# Tuning a minibinder against a DUF4440 domain-containing protein

The target was a DUF4440 domain-containing protein from Pseudomonadota.

Target sequence: MFEKSLVPRLVAMFVMAAASSTAACAHEKALSDDEAVRALFLKQVEAENAHDIVKLDSILADGTDDKSSPVSFVARAYQFWGKKEVMTHFEETFKGTWHLDPDMPRIRVITLNTDTVQIYVPTKVTLGAPGKDAVTATYLINQFAVRTSQGWRFTAILPIPAQ

Starting binder sequence: STLTKDQVIAFLARVFTTVSKYKRAEAEGDETSAEKYRAELAEMRGLLEEALPYIEEENAKGNPEFTDSIIELVRKFIAMLSELLQ

Folding the sequences together gives this model.
Amino acid sequence: MFEKSLVPRLVAMFVMAAASSTAACAHEKALSDDEAVRALFLKQVEAENAHDIVKLDSILADGTDDKSSPVSFVARAYQFWGKKEVMTHFEETFKGTWHLDPDMPRIRVITLNTDTVQIYVPTKVTLGAPGKDAVTATYLINQFAVRTSQGWRFTAILPIPAQ
Amino acid sequence: STLTKDQVIAFLARVFTTVSKYKRAEAEGDETSAEKYRAELAEMRGLLEEALPYIEEENAKGNPEFTDSIIELVRKFIAMLSELLQ
Repeated sequence: MFEKSLVPRLVAMFVMAAASSTAACAHEKALSDDEAVRALFLKQVEAENAHDIVKLDSILADGTDDKSSPVSFVARAYQFWGKKEVMTHFEETFKGTWHLDPDMPRIRVITLNTDTVQIYVPTKVTLGAPGKDAVTATYLINQFAVRTSQGWRFTAILPIPAQ
Repeated sequence: STLTKDQVIAFLARVFTTVSKYKRAEAEGDETSAEKYRAELAEMRGLLEEALPYIEEENAKGNPEFTDSIIELVRKFIAMLSELLQ
């Protein structure tokens, strides 16, 4: 079933073998901004579905402190401002049921300027408190990514009930 | 060296970008580009189909790099490409 060359072929596909002749060391081909933001969103989905707080923290933007953090999570019943409040919310959320099933063919990735991208995607969200029945509902998720010195990071997360 | 979760995610993002290019070529009536992107997507689907059982086996062995969540994403992309390429 597995070919001995499978892993090298997958790695080659990601790296794209043509290193620039100007590069002293062969470097992986950098993702375009579009690909990088899409990858960031997929990392978020994977992290949230794994209930991985450390990985989720890594995809959200830092501020100079909690007072200056650009991160928010605003929904109809909840609002959390700053990375600390948002991460505390997810720590509690991950104690129960939390699962994202985004409708990836309907994703929209909208460049707002060279340093800011909006993502829109309808997502089935399954959620429930610990020990309670979970419910599934569709949210129209809007998120904003910003370019930082350390790569793209998400800031505002706006789950809008599809109703 | 070894396949990582981040490399899988980056590849999936490239699939997304290529789907967008394919859909744009179709909308513009650029048949040559559409055929090129369709062929690229078929190759990408094939690689994902080869990778999936490897990733599933590593998950079954307890490799923390390959979670149920990454398996779900890979399966979702294979299904999307299968529908698109019909």

All structures and changes in binding described here were predicted by computation, and none was measured.

## Helix 1 and the neighbouring face of helix 3

The first candidate carried T17S and S20D in the binder's helix 1. Thr17 had hydrogen-bonded to target Asp34 and rested against Glu35, while Ser20 had hydrogen-bonded to target Arg38. For predicted binding, the pair was highly beneficial, and this candidate became the current lead. Ser17 kept the bond to Asp34, and Asp20 formed a salt bridge with Arg38. Pairing that positive charge probably helped, although the two mutations were not tested separately.

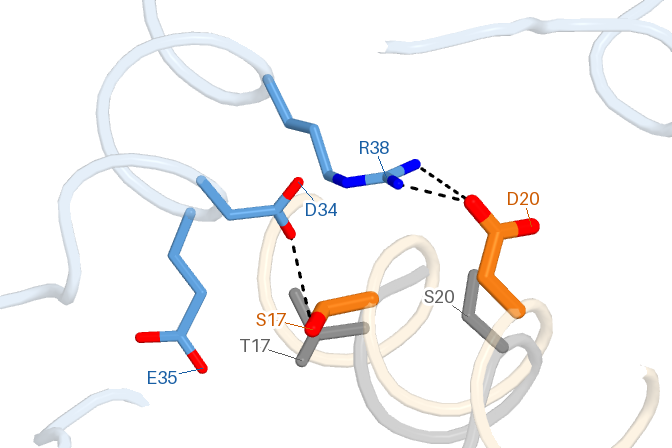
T17S and S20D beside target Asp34, Glu35 and Arg38, with old side chains gray, new ones orange and target residues blue. Throughout, dashed lines are the polar contacts of just the one model drawn; the text counts only contacts that most of the models share.

Next came I9K, S69V and F77L. Ile9 had lain against target Ala39 and Lys43, Ser69 against Glu46, Asn49 and the Ala50 backbone, and Phe77 against Leu42 and Met104. Judged against the current lead, the set conferred greatly diminished predicted binding. No reliable bound arrangement emerged, so the cause is uncertain, but a lysine beside the target's Lys43 could have replaced nonpolar packing with repulsion.

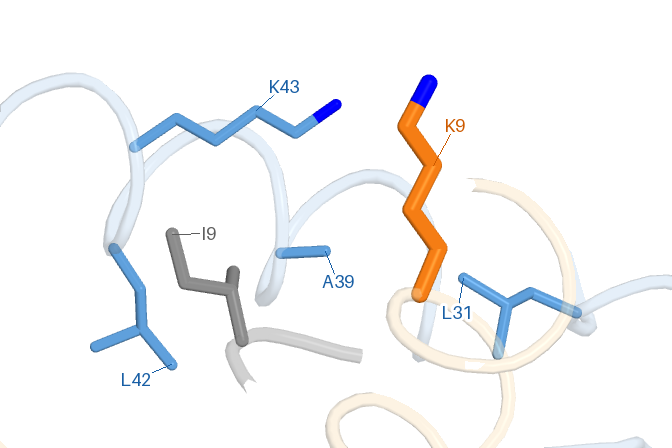
I9K, overlaid on the earlier pose, near target Ala39, Leu42 and Lys43.

D6N, L12H and S17F all altered helix 1. Asp6 and Leu12 had only grazed target Lys43 and Leu42, respectively, while Ser17 had bonded to Asp34. With these mutations made, the current lead was expected to remain by far the better binder. The candidate could not be placed with confidence. Phenylalanine cannot supply serine's hydrogen bond and may have been too bulky there.

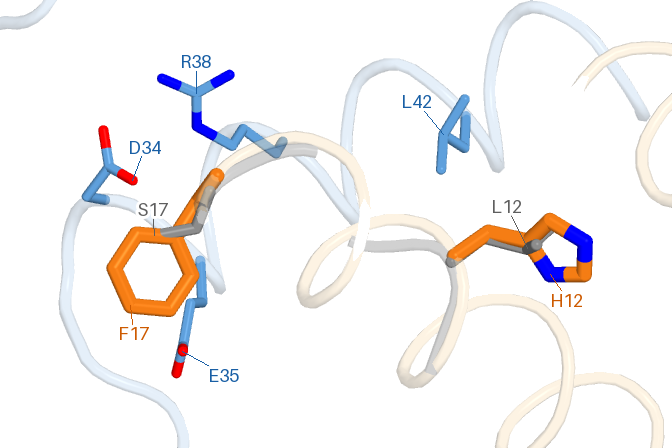
S17F and L12H, overlaid on the earlier pose, near target Asp34, Arg38 and Leu42.

Another candidate combined V8T, F66M and L73M. Val8 had touched target Phe14, Phe66 had no stable partner, and Leu73 had only brushed target Leu42, Val45, Glu46 and Met104. As modelled, the trio appeared to enhance binding, and all three entered the current lead. Thr8 still met Phe14 and Met66 remained unengaged, but Met73 settled against Leu42, Val45 and Glu46, and binder Ile70 also reached Glu46. Methionine's longer, flexible chain plausibly filled this patch better, though its share was not isolated.

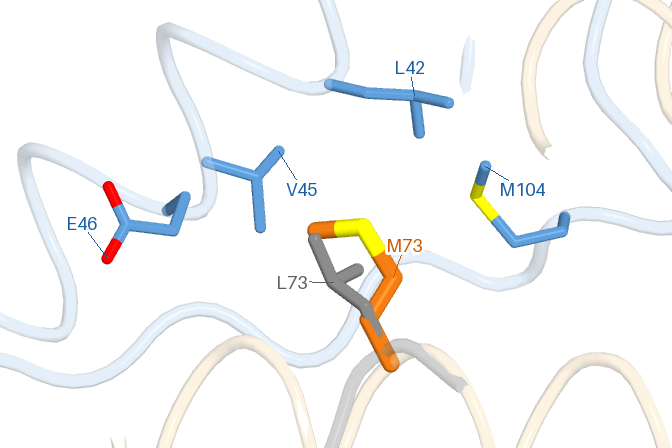
L73M beside target Leu42, Val45, Glu46 and Met104.

D20Q, S69E and F77L followed. Asp20 had paired with target Arg38, Ser69 had touched Glu46, and Phe77 had covered Leu42 and Met104. For predicted binding, the combination was very harmful, leaving no dependable pose. Each mutation offered a possible reason: Gln20 lacked the charge for a salt bridge, Glu69 put an acid near the target's Glu46, and Leu77 offered less nonpolar surface.

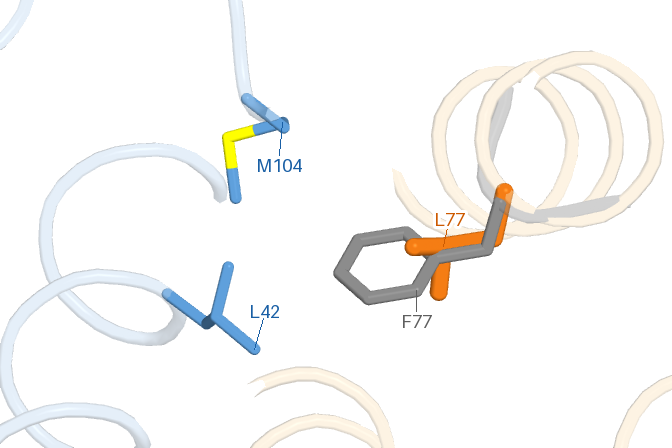
F77L, overlaid on the earlier pose, near target Leu42 and Met104.

## Around the target's N-terminal helix

L3N and A51V changed two nonpolar contacts. Leu3 had leaned on target Val11 and Phe14, and Ala51 on Leu10. Relative to the current lead, they conferred essentially no change in predicted binding and were not kept. Asn3 found no lasting partner, while Val51 met target Phe14. Either the Leu3 contacts were dispensable or new packing made up for them.

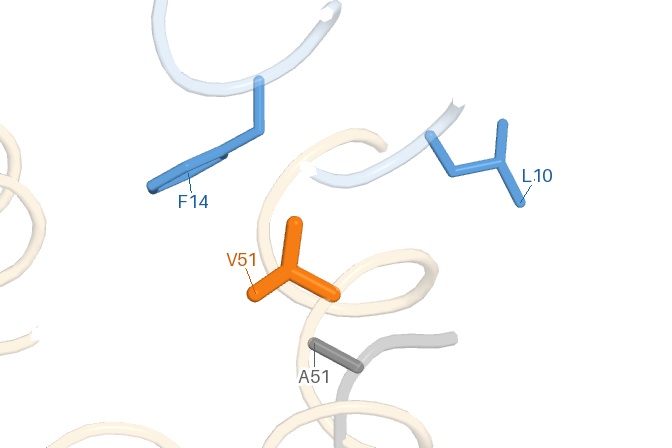
A51V beside target Leu10 and Phe14.

The next set was L3Y, D20L and K76A. Besides Leu3's contacts with target Val11 and Phe14, it involved the salt bridges from Asp20 to target Arg38 and from Lys76 to target Asp101. Were it adopted, the current lead was predicted to be much the stronger binder. No convincing complex was obtained. Since position 3 had accepted a change before, the removal of the charged partners was the likelier cause.

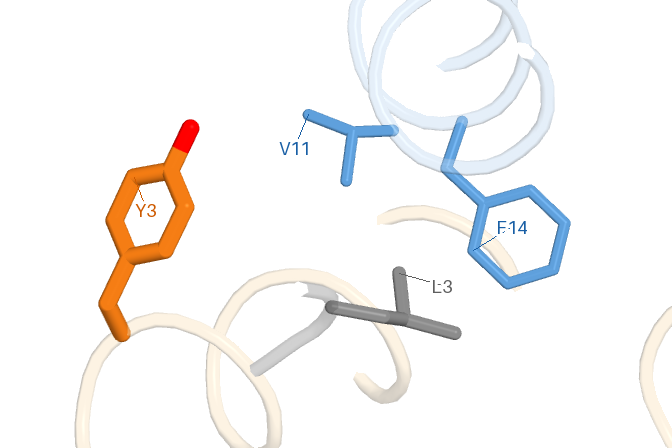
L3Y, overlaid on the earlier pose, near target Val11 and Phe14.

F11N, R14Y and E72L came together. Phe11 had packed against target Phe14 and Ala17, Arg14 had bridged to Glu35 and bonded to the Ala17 backbone, and Glu72 had bonded to His99. In the model, they appeared to impair binding severely. Asn11 bonded to the target's Leu10 backbone, Tyr14 kept only packing contacts, and Leu72 scarcely reached His99. Binder Leu3 and Thr8 also lost target Phe14, suggesting that looser nonpolar packing compounded the missing salt bridge.

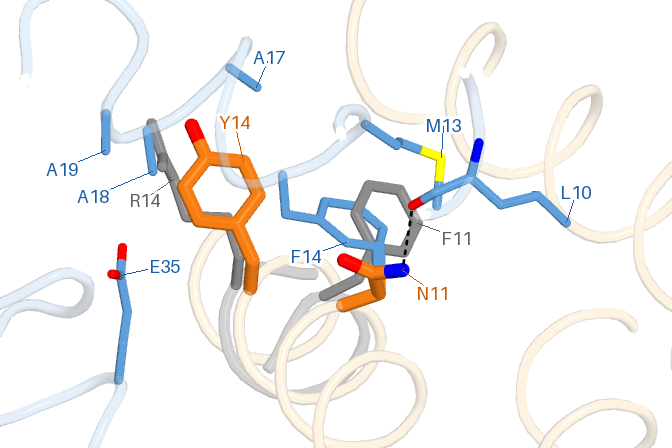
R14Y and F11N among target Leu10, Met13, Phe14, Ala17 and Glu35.

## The charged residues around target Glu35 and Glu46

R14V, E50D and I70D were tried next. Arg14 had engaged target Ala17 and Glu35, Glu50 had touched Leu6 and paired with Arg9, and Ile70 had lain on Glu46. Their predicted effect on binding was strongly harmful, and the binder shifted. Val14 merely touched Glu35, the shorter Asp50 lost its partners, and Asp70 sat near the like-charged Glu46. Lost attraction and added repulsion probably acted together.

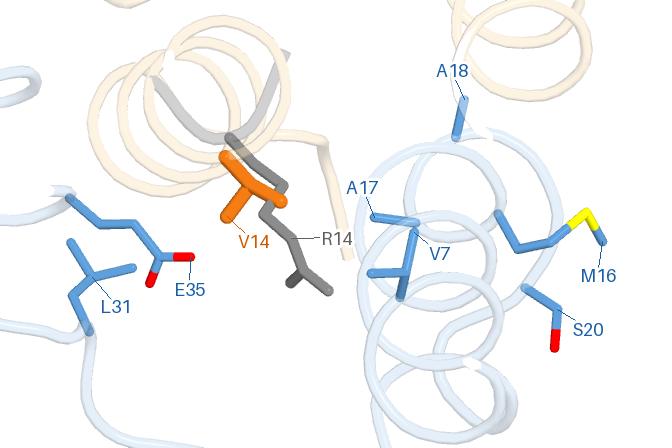
R14V near target Ala17, Ala18, Leu31 and Glu35.

F11L and I70R replaced the phenylalanine on target Phe14 and Ala17 and the isoleucine on target Glu46. Compared with the current lead, they conferred much weaker predicted binding. Arg70 gained a salt bridge to Glu46, but Leu11 lost steady contact and the pose moved. A new salt bridge was evidently not enough, perhaps because the aromatic ring had helped seat helix 1.

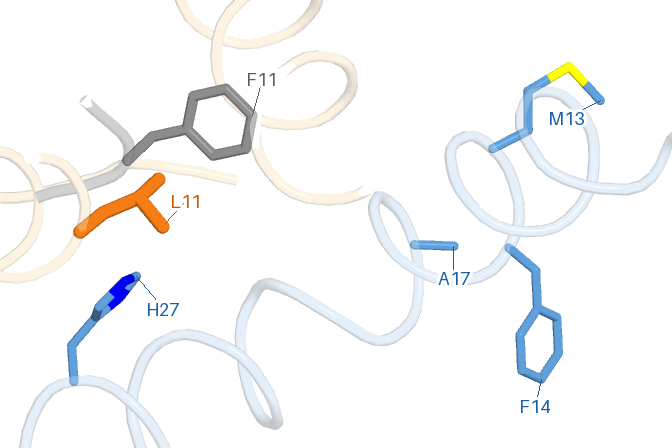
F11L near target Met13, Phe14 and Ala17.

K5G was paired with E57Q. Lys5 had formed a salt bridge with target Glu46, despite lying near Lys55, and Glu57 had no regular contact. With this pair in place, the current lead was expected to stay the better binder. Gln57 reached target Phe2, but Gly5 touched nothing consistently, and binder Asp6 lost its bridge to target Lys55. Glycine may have cost helix stability as well as a charge pair.

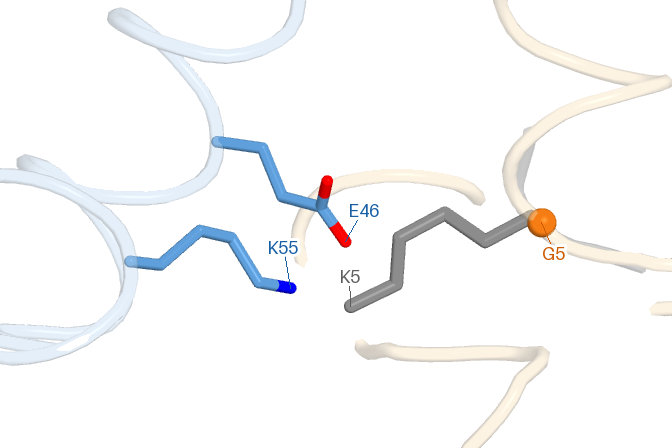
K5G near target Glu46 and Lys55.

## The edges of the interface

In K23Y with L48K, the original Lys23 had bonded to the backbone of target Pro105, and Leu48 had skimmed Phe14. The modelled pair appeared to impair binding greatly. Tyr23 packed against Pro105 and bonded to target Arg106, while Lys48 made no stable contact. The binder shifted and its Leu3 left target Val11 and Phe14, so the local gains may have come at the expense of the overall fit.

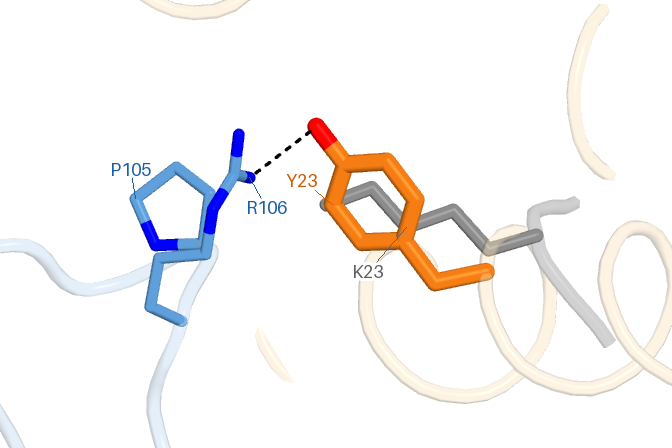
K23Y beside target Pro105 and Arg106.

R14M, E57Y and S69R formed another candidate. Arg14 had held target Glu35 and the Ala17 backbone, Glu57 had been free, and Ser69 had touched target Glu46. For predicted binding, the set was highly detrimental. Met14 packed against target Ala17, Leu31 and Glu35, Tyr57 against Phe2, and Arg69 against Glu46, Asn49 and Ala50. Extra packing apparently could not replace Arg14's polar bonds, though the bulk of Arg69 may also have mattered.

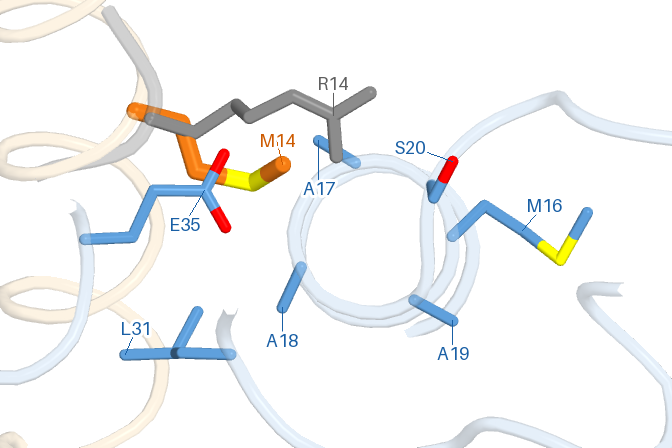
R14M near target Ala17, Leu31 and Glu35.

## Positions 16 and 69 and their surroundings

F16D arrived with E26K and I71A. Phe16 had packed against target Arg38, Leu42, Met104 and Ile107, whereas Glu26 and Ile71 had no steady partners. Judged against the current lead, the trio conferred improved predicted binding and was carried forward. Asp16 gave up the nonpolar contacts and joined Asp20 in pairing with Arg38, and binder Ser69 gained a hydrogen bond to target Asn49. A polar partner may have suited Arg38 better than a ring did. Lys26 and Ala71 stayed clear of the target, but could have acted indirectly.

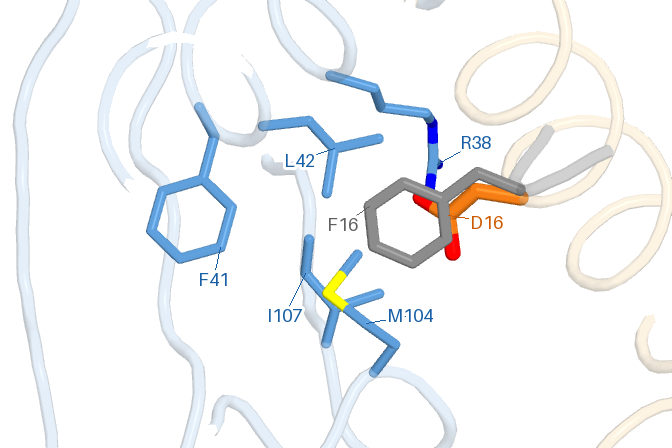
F16D among target Arg38, Leu42, Met104 and Ile107.

Then came D16S, P53A and S69A. Asp16 had bridged to target Arg38, Pro53 had touched Phe2, and Ser69 had bonded to Asn49. If they went ahead, the current lead was predicted to be roughly matched, and it was retained. Ser16 hydrogen-bonded to Arg38, Ala53 lost contact, and Ala69 nestled against target Glu46, Asn49 and Ala50. This suggested that position 16 could manage without a charge and position 69 without a hydroxyl.

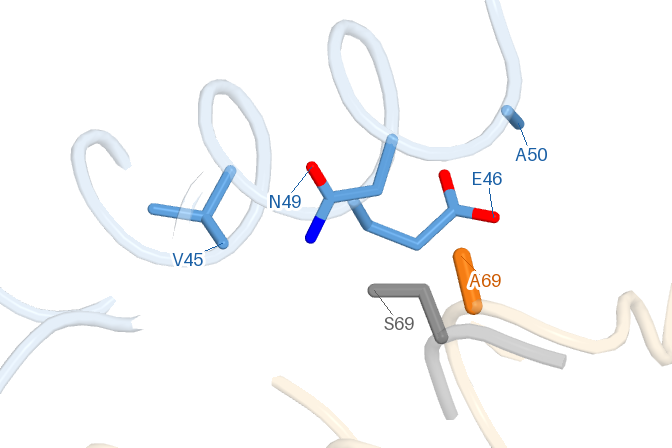
S69A beside target Glu46, Asn49 and Ala50.

## Contacts from helix 1 to helix 3

A10V, A51V and E72I made three positions more hydrophobic. Ala10 had touched target Leu31, Ala51 had met Leu10 and Phe14, and Glu72 had bonded to His99 near the like-charged Asp101. In the model, they appeared to leave binding unaffected, and they were set aside. Val10 kept Leu31, Val51 only grazed Leu10, and Ile72 disengaged. Relief from repulsion may have offset the lost hydrogen bond.

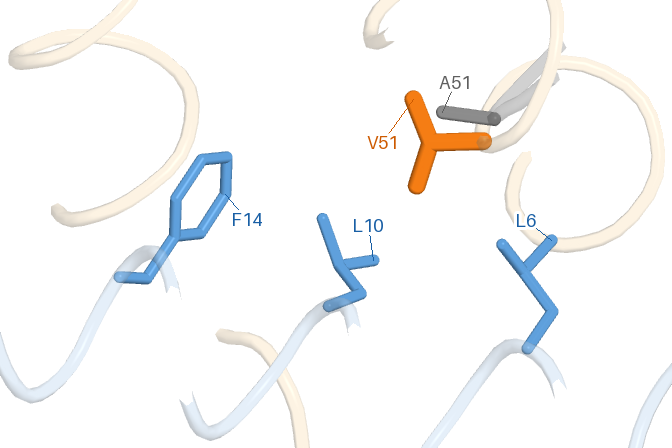
A51V near target Leu6, Leu10 and Phe14.

A10V returned alongside R14K. Ala10 had rested on target Leu31, while Arg14 had paired with Glu35 and bonded to the backbone from Ala17 to Ala19. For predicted binding, the pair was inconsequential, so the current lead stood. Val10 added target Ala18, and Lys14 lost the backbone bonds but kept the salt bridge. Beside the tyrosine, valine and methionine candidates, this pointed to positive charge as the important feature at position 14.

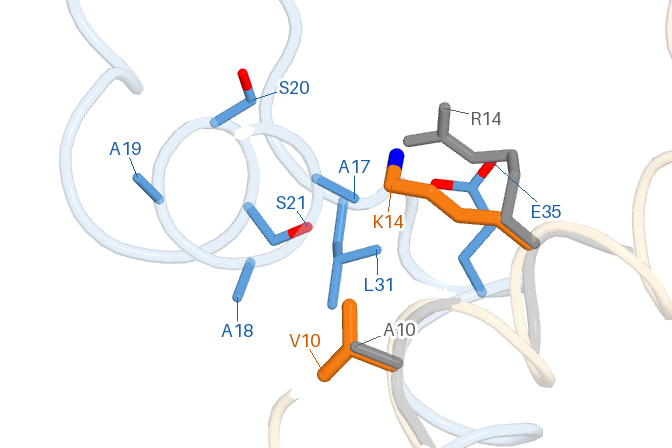
R14K and A10V near target Ala17, Ala18, Leu31 and Glu35.

E57K, K76L and F77E replaced residues that had touched target Phe2, bridged to Asp101 and packed against Met104, respectively. Against the current lead, they conferred sharply diminished predicted binding, with no trustworthy pose. Leu76 could not pair with Asp101, and Glu77 brought a charge to a nonpolar surface, either of which might have dislodged helix 3.

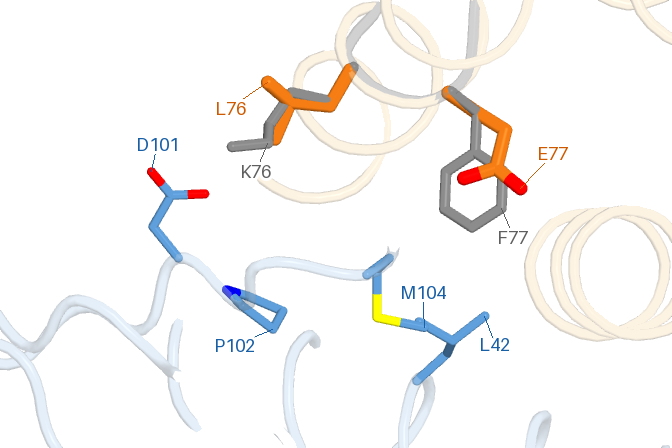
K76L and F77E, overlaid on the earlier pose, near target Asp101 and Met104.

## What the target wants from a binder

The best design carried V8T, F16D, T17S, S20D, E26K, F66M, I71A and L73M. It had a confidently modelled interface and was predicted to bind far better than the starting design.

Final binder sequence: STLTKDQTIAFLARVDSTVDKYKRAKAEGDETSAEKYRAELAEMRGLLEEALPYIEEENAKGNPEMTDSIAEMVRKFIAMLSELLQ

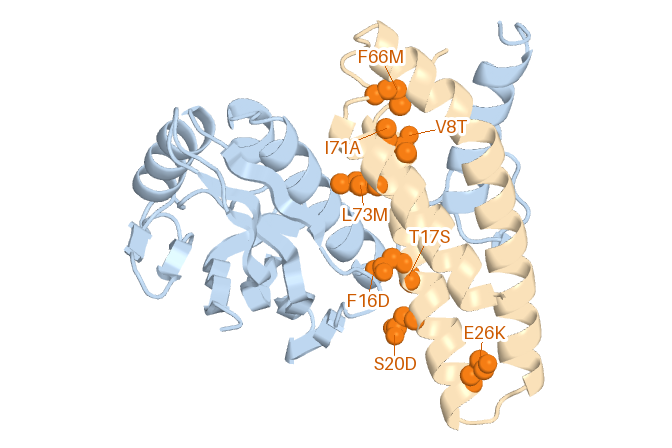
The final complex, with the target pale blue, the binder pale orange and side chains that differ from the start as orange spheres.

Because mutations came in groups, the role of each position remains an inference. The predictions favored a helix 1 that complemented the target's charges: Asp20 and a small polar residue at 16 for Arg38, Ser17 for Asp34, arginine or lysine at 14 for Glu35, and Lys5 for Glu46. Elsewhere they favored keeping binder Glu50 for target Arg9 and binder Lys76 for target Asp101.

For packing, they favored Phe11 on target Phe14 and Ala17, Ile9 on Ala39 and Leu42, Met73 on Leu42 and Val45, and Phe77 on Met104. Position 69 did best with serine or alanine, while positions 3, 10, 51 and 72 tolerated some change.

The predictions disfavored candidates that removed the charge at 5, 14, 20 or 76, replaced Phe11 or Phe77, put an aromatic ring at 17 or 23, or set a like charge beside target Lys43 or Glu46. New contacts were of little use when the binder shifted and lost established ones.